Ranking antibody variants against a mycobacterial acyl carrier protein

The target is the meromycolate extension acyl carrier protein of Mycobacterium tuberculosis: MPVTQEEIIAGIAEIIEEVTGIEPSEITPEKSFVDDLDIDSLSMVEIAVQTEDKYGVKIPDEDLAGLRTVGDVVAYIQKLEEENPEAAQALRAKIESENPDAVANVQARLEAESK

The starting binder is an antibody Fv: VH: EVQLVESGGGLVQPGGSLRLSCAASGFTGRYNLFNWVRQAPGKGLEWVGEILIVGGGDTTHYAESVKGRFTISRDDSKNSLYLQMNSLKTEDTAVYYCARDPGPFYDGDDDEPGFAPWGQGTTVTVSS VL: DIVMTQTPLSLSVTPGQPASISCKSSQSLLMSSGSIYLNWVLQKPGQSPQRLIYEASNRFSGVPDRFSGSGSGTDFTLKISRVEAEDVGVYYCMQARVPKTFGQGTKLEIK

The site is mostly helical. It combines hydrophobic residues (Leu42, Met44, Val45, Val49, Leu64) with acidic ones (Asp40, Glu46, Glu52, Asp61, Glu62), and includes Ser41, Ser43 and the stretch from Glu17 to Gly21. Binder residues carry H: for the heavy chain or L: for the light, target residues have no prefix, and numbering is sequential along each chain. All structures and binding effects here are computed, not measured. Each variant is compared with the reference, the best design so far. Initially that is the starting Fv, which has no reliable placement on the target.

The predicted effect of L:S32P on binding is positive. The Fv now takes a defined position, with L:Pro32 in CDR-L1 resting against Thr20 and Gly21. Proline may favor a loop shape that suits this edge of the site, though there are no dependable serine contacts to compare. This variant becomes the reference.

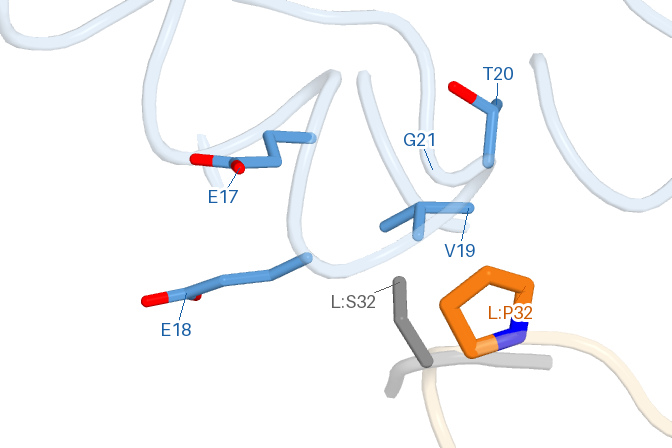
L:S32P beside target residues Glu17 to Gly21, with the old side chain gray, the new one orange and the target's residues blue. Only one of the repeated predictions is pictured each time, with dashes for its possible hydrogen bonds; the text counts only contacts that most of the models share.

With H:V54M, H:G56E and L:A96L together, the modelled complex is likely much tighter. In CDR-H2, H:Gly56 only grazes Asp61, whereas H:Glu56 makes a backbone-to-backbone hydrogen bond with it and lies against Asp61 and Glu62, despite the like charge of Glu62. In CDR-L3, L:Leu96 fits against Leu42, which alanine scarcely reaches. H:Met54 trades valine's packing on Leu64 for light touches on Met44, Ala48 and Leu64. Fuller surface contact plausibly helps, but this variant cannot apportion the credit. All three swaps enter the reference.

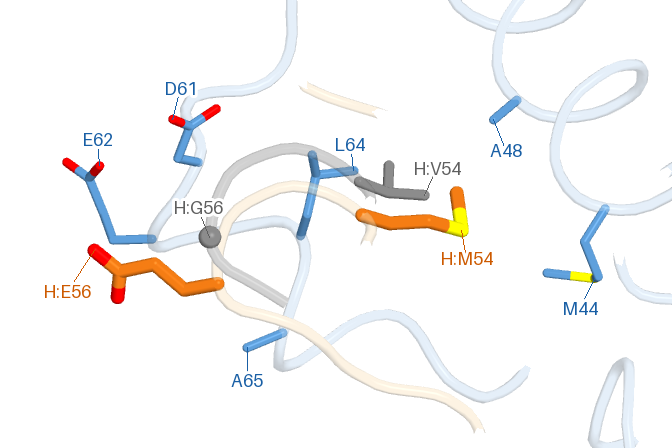
H:G56E and H:V54M with target residues Met44, Ala48, Asp61, Glu62 and Leu64.

My expectation is that L:P32G leaves binding about unchanged. Proline's contacts with Val19, Thr20 and Gly21 give way to a main-chain hydrogen bond with Val19, and H:Pro104 gains contact with Leu42. These may offset each other, so the ring appears dispensable here. The reference keeps proline.

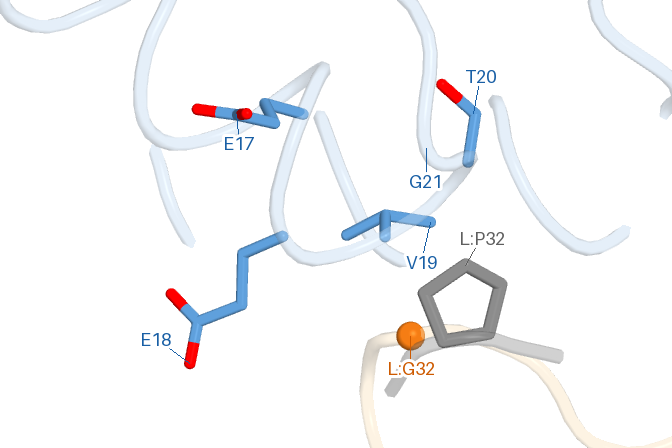
L:P32G near target residues Val19, Thr20 and Gly21.

As a variant of the reference, H:G57Y is predicted to bind about equally well. Glycine just brushes Ala65, while tyrosine reaches Met44, Leu64 and Arg68. Elsewhere, H:Asp58 gains a backbone hydrogen bond to Arg68, but H:Arg30 loses its packing on Lys58 and L:Pro32 leaves Val19. There seems to be room for the ring without net benefit, and it is not kept.

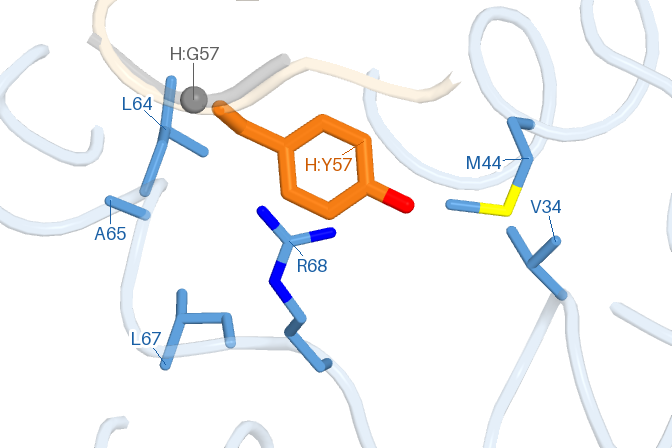
H:G57Y among target residues Met44, Leu64, Ala65 and Arg68.

The computed effect of H:E56G on binding is strongly negative. Glycine retains the backbone hydrogen bond to Asp61 but gives up the packing on Asp61 and Glu62, and the salt bridge from H:Arg30 to Asp61 disappears. This reversal isolates one of the earlier three swaps, and suggests that a side chain here helps seat the heavy-chain loops. H:Glu56 stays.

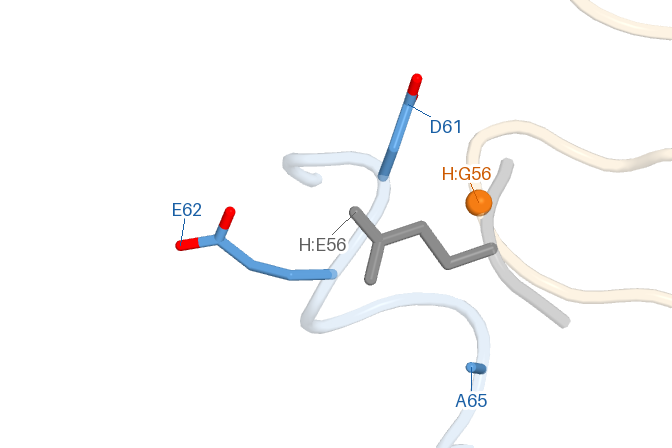
H:E56G beside target residues Asp61, Glu62 and Ala65.

The complex bearing L:S33F is predicted to be much looser. Phenylalanine keeps serine's main-chain hydrogen bond to Glu18 and adds contact with Val19 and Glu46, while L:Pro32 loses Gly21. Those contacts do not explain so large a drop, although a bulky nonpolar group beside a carboxylate may be costly. Serine stays.

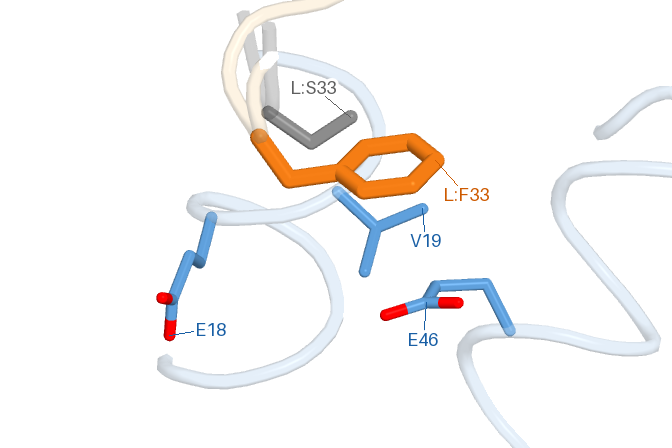
L:S33F with target residues Glu18, Val19 and Glu46.

I expect H:R30K, H:G55H and L:Y37Q together to weaken binding greatly. In the reference, H:Arg30 forms salt bridges with Glu52 and Asp61, H:Gly55 skims Asp61 and Leu64, and L:Tyr37 covers Leu42 while hydrogen bonding to Ser43. The variant cannot be placed with confidence, so its contacts are unknown and no single swap can be blamed. None is kept.

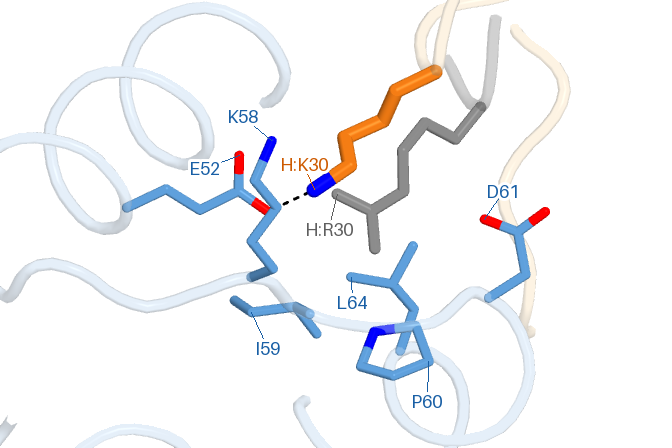
H:R30K with target residues Glu52, Lys58, Ile59 and Asp61.

On its own, H:R30Y makes a much weaker predicted binder. Tyrosine settles on Val49, abandoning arginine's salt bridges and its hydrogen bond to the Ile59 backbone. H:Glu56 also loses its bond to Asp61, and H:Leu33 and H:Leu52 come away from Leu42 and Val45, respectively. I infer that this CDR-H1 arginine anchors the wider interface through charge pairing that a neutral ring cannot supply. It remains in the reference.

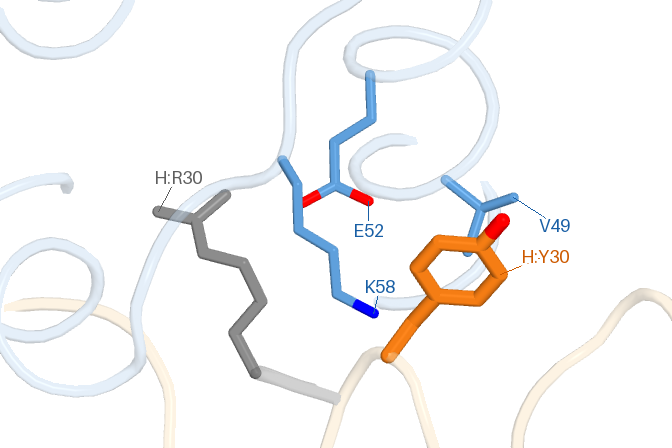
H:R30Y near target residues Val49, Glu52 and Lys58, with the old binder laid onto the new pose.

The combined effect of L:S33M, L:Y37L and L:V98Y on modelled binding is strongly negative. L:Met33 keeps the Glu18 backbone bond and adds packing on Glu18, Val19 and Gln50. L:Tyr98 stays against Asp40 and gains hydrogen bonds to Ser41, while H:His61 loses its own. L:Leu37 holds none of tyrosine's contacts with Leu42 and Ser43. That loss and the bulk at L:33 are both plausible causes, and the reference stands.

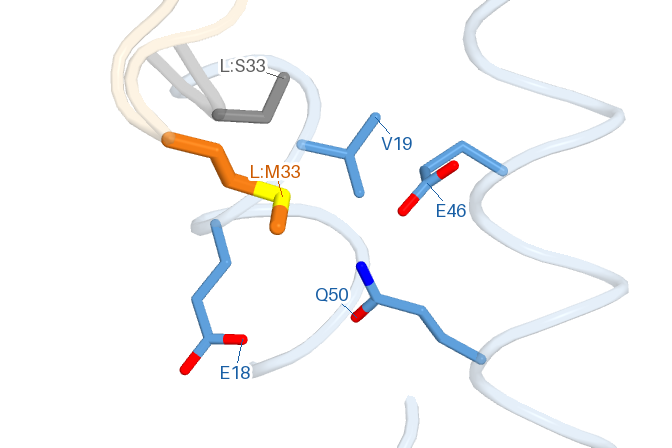
L:S33M with target residues Glu18, Val19, Glu46 and Gln50.

With H:E56R, H:G57F and L:S33L, the computed complex is likely far looser. No trustworthy pose emerges, so I cannot tell what becomes of the old contacts with Asp61, Glu62, Ala65 and Glu18. Arginine looks attractive beside acidic residues, but any benefit is invisible in a combination that again enlarges L:33. These swaps are dropped.

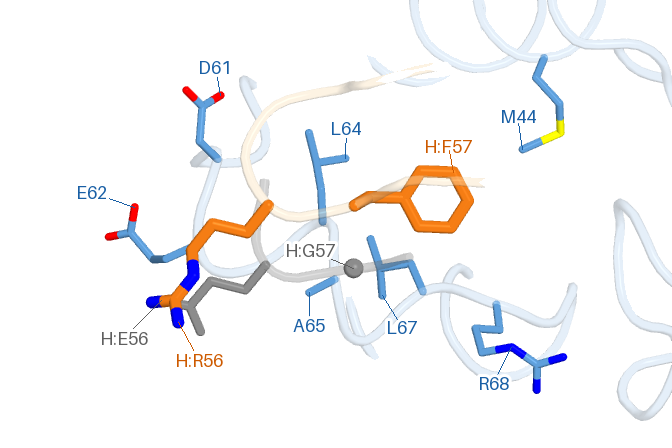
H:E56R and H:G57F with target residues Met44, Asp61, Glu62, Leu64 and Arg68.

My prediction is that H:R30E, H:E50N and H:E56K weaken binding sharply. Again the placement is too uncertain to read. Glutamate at H:30 would presumably repel arginine's partners Glu52 and Asp61, though the swaps also put at risk the H:Glu50 hydrogen bond to Ser41 and the H:Glu56 contacts. The reference is unchanged.

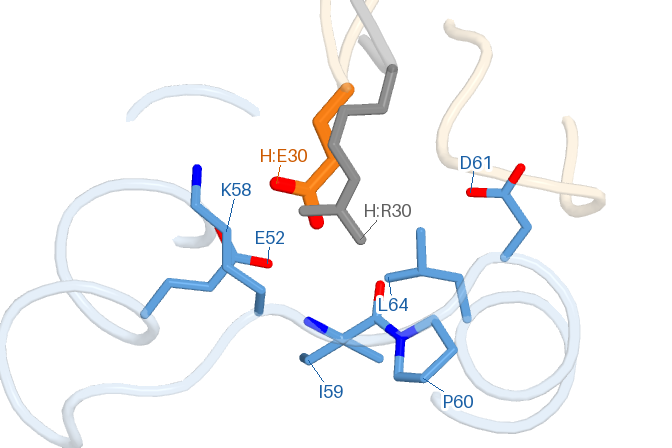
H:R30E with target residues Glu52, Lys58, Ile59 and Asp61.

The variant with H:E56K, H:F115L and L:V98S is expected to bind about as well as the reference. Lysine preserves glutamate's backbone bond and packing, serine touches Asp40 as valine does, and neither residue at H:115 engages the target consistently. Hydrogen bonds appear elsewhere to Arg68 and Glu46, while L:Tyr37 loses its bond to the Ser43 backbone. Charge at H:56 seems to matter less than having a side chain, although the swaps could mask one another. None carries forward.

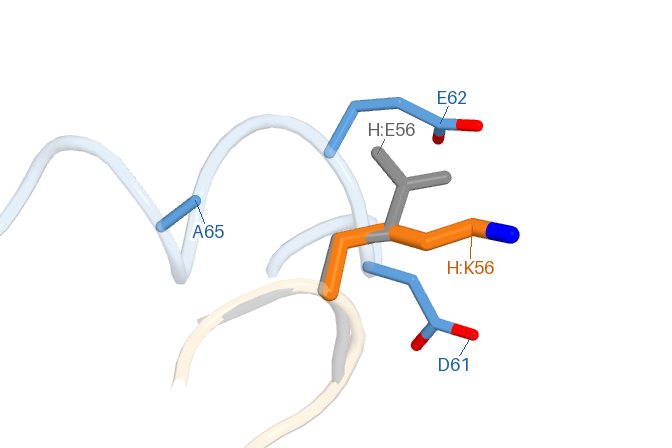
H:E56K beside target residues Asp61, Glu62 and Ala65.

The predicted effect of H:D101E on binding is roughly neutral. Either acid makes only glancing contact with Leu42, so the extra methylene apparently has little to offer. The reference keeps aspartate.

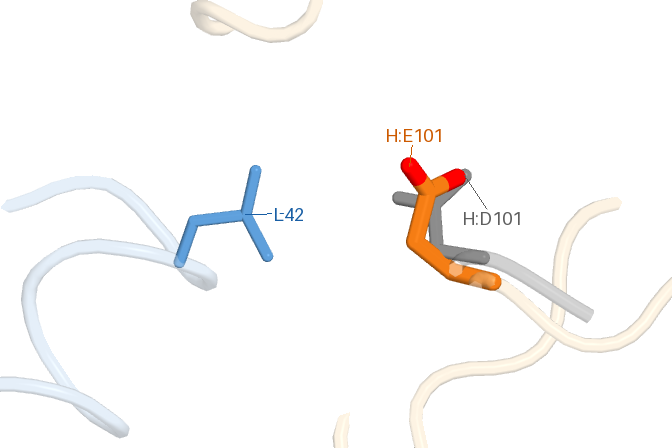
H:D101E near target residue Leu42.

The modelled complex with H:E56D, L:Y37R and L:V98L is likely about as tight as the reference's. Aspartate keeps the backbone bond and packing, now close to the charges of both Asp61 and Glu62, and L:Leu98 still rests on Asp40. L:Arg37 retains contact with Leu42 and a hydrogen bond to Ser43, and adds a salt bridge to Asp40. Its long chain and polar tip may cover much of tyrosine's job. The reference stays as it is.

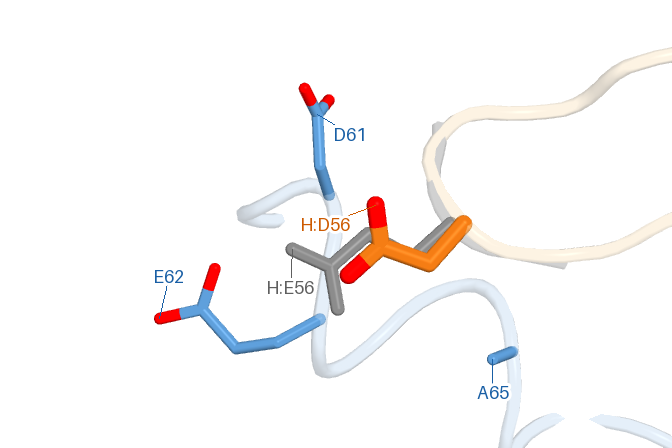
H:E56D beside target residues Asp61, Glu62 and Ala65.

I expect H:G103I to strengthen binding. Where glycine in CDR-H3 hardly meets Leu42, isoleucine nestles against both Leu42 and Val45. Its branched side chain probably buries more of this hydrophobic patch, and the swap is kept.

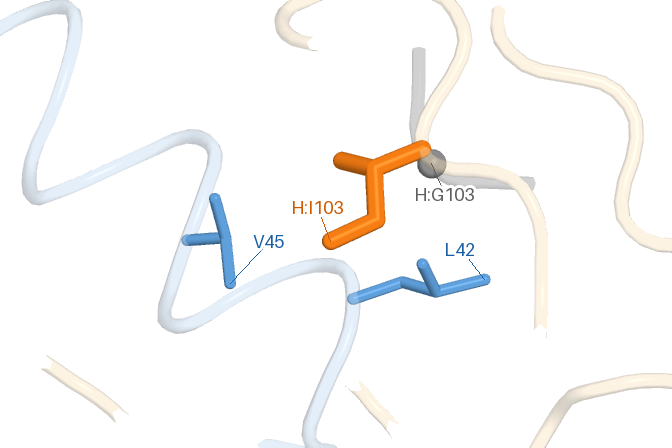
H:G103I with target residues Leu42 and Val45.

The best design overall carries H:V54M, H:G56E, H:G103I, L:S32P and L:A96L. It has a confidently modelled interface and is predicted to bind far better than the start: VH: EVQLVESGGGLVQPGGSLRLSCAASGFTGRYNLFNWVRQAPGKGLEWVGEILIMGEGDTTHYAESVKGRFTISRDDSKNSLYLQMNSLKTEDTAVYYCARDPIPFYDGDDDEPGFAPWGQGTTVTVSS VL: DIVMTQTPLSLSVTPGQPASISCKSSQSLLMPSGSIYLNWVLQKPGQSPQRLIYEASNRFSGVPDRFSGSGSGTDFTLKISRVEAEDVGVYYCMQLRVPKTFGQGTKLEIK

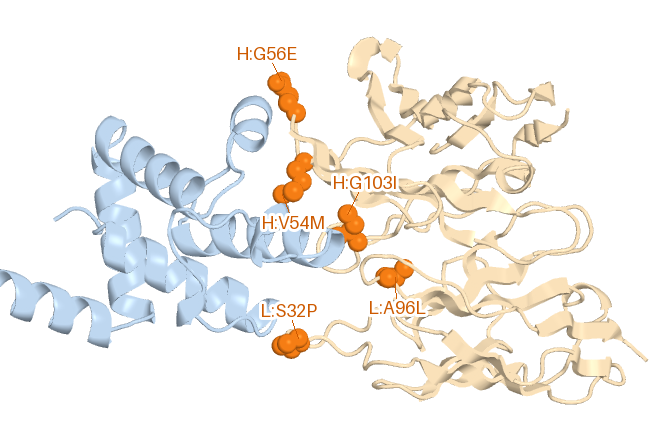
The whole final complex, with the target pale blue, the binder pale orange and side chains that differ from the start as orange spheres.

For this target, the predictions favor nonpolar cover over Leu42 and Val45, supplied by H:Ile103, H:Phe105, H:Leu33, H:Leu52, H:Tyr31 and L:Leu96. Around that patch, they favor arginine at H:30 to pair with Glu52 and Asp61, and a side chain at H:56 that lies against Asp61 and Glu62, with either charge tolerated in some combinations. L:37 appears to need both packing on Leu42 and a hydrogen bond to Ser43, which tyrosine or arginine can provide. Along Glu18 to Gly21, proline or glycine suits L:32, and a small polar serine suits L:33. The models argue against replacing H:Arg30, putting glycine at H:56 or adding hydrophobic bulk at L:33, even when that bulk makes extra contacts.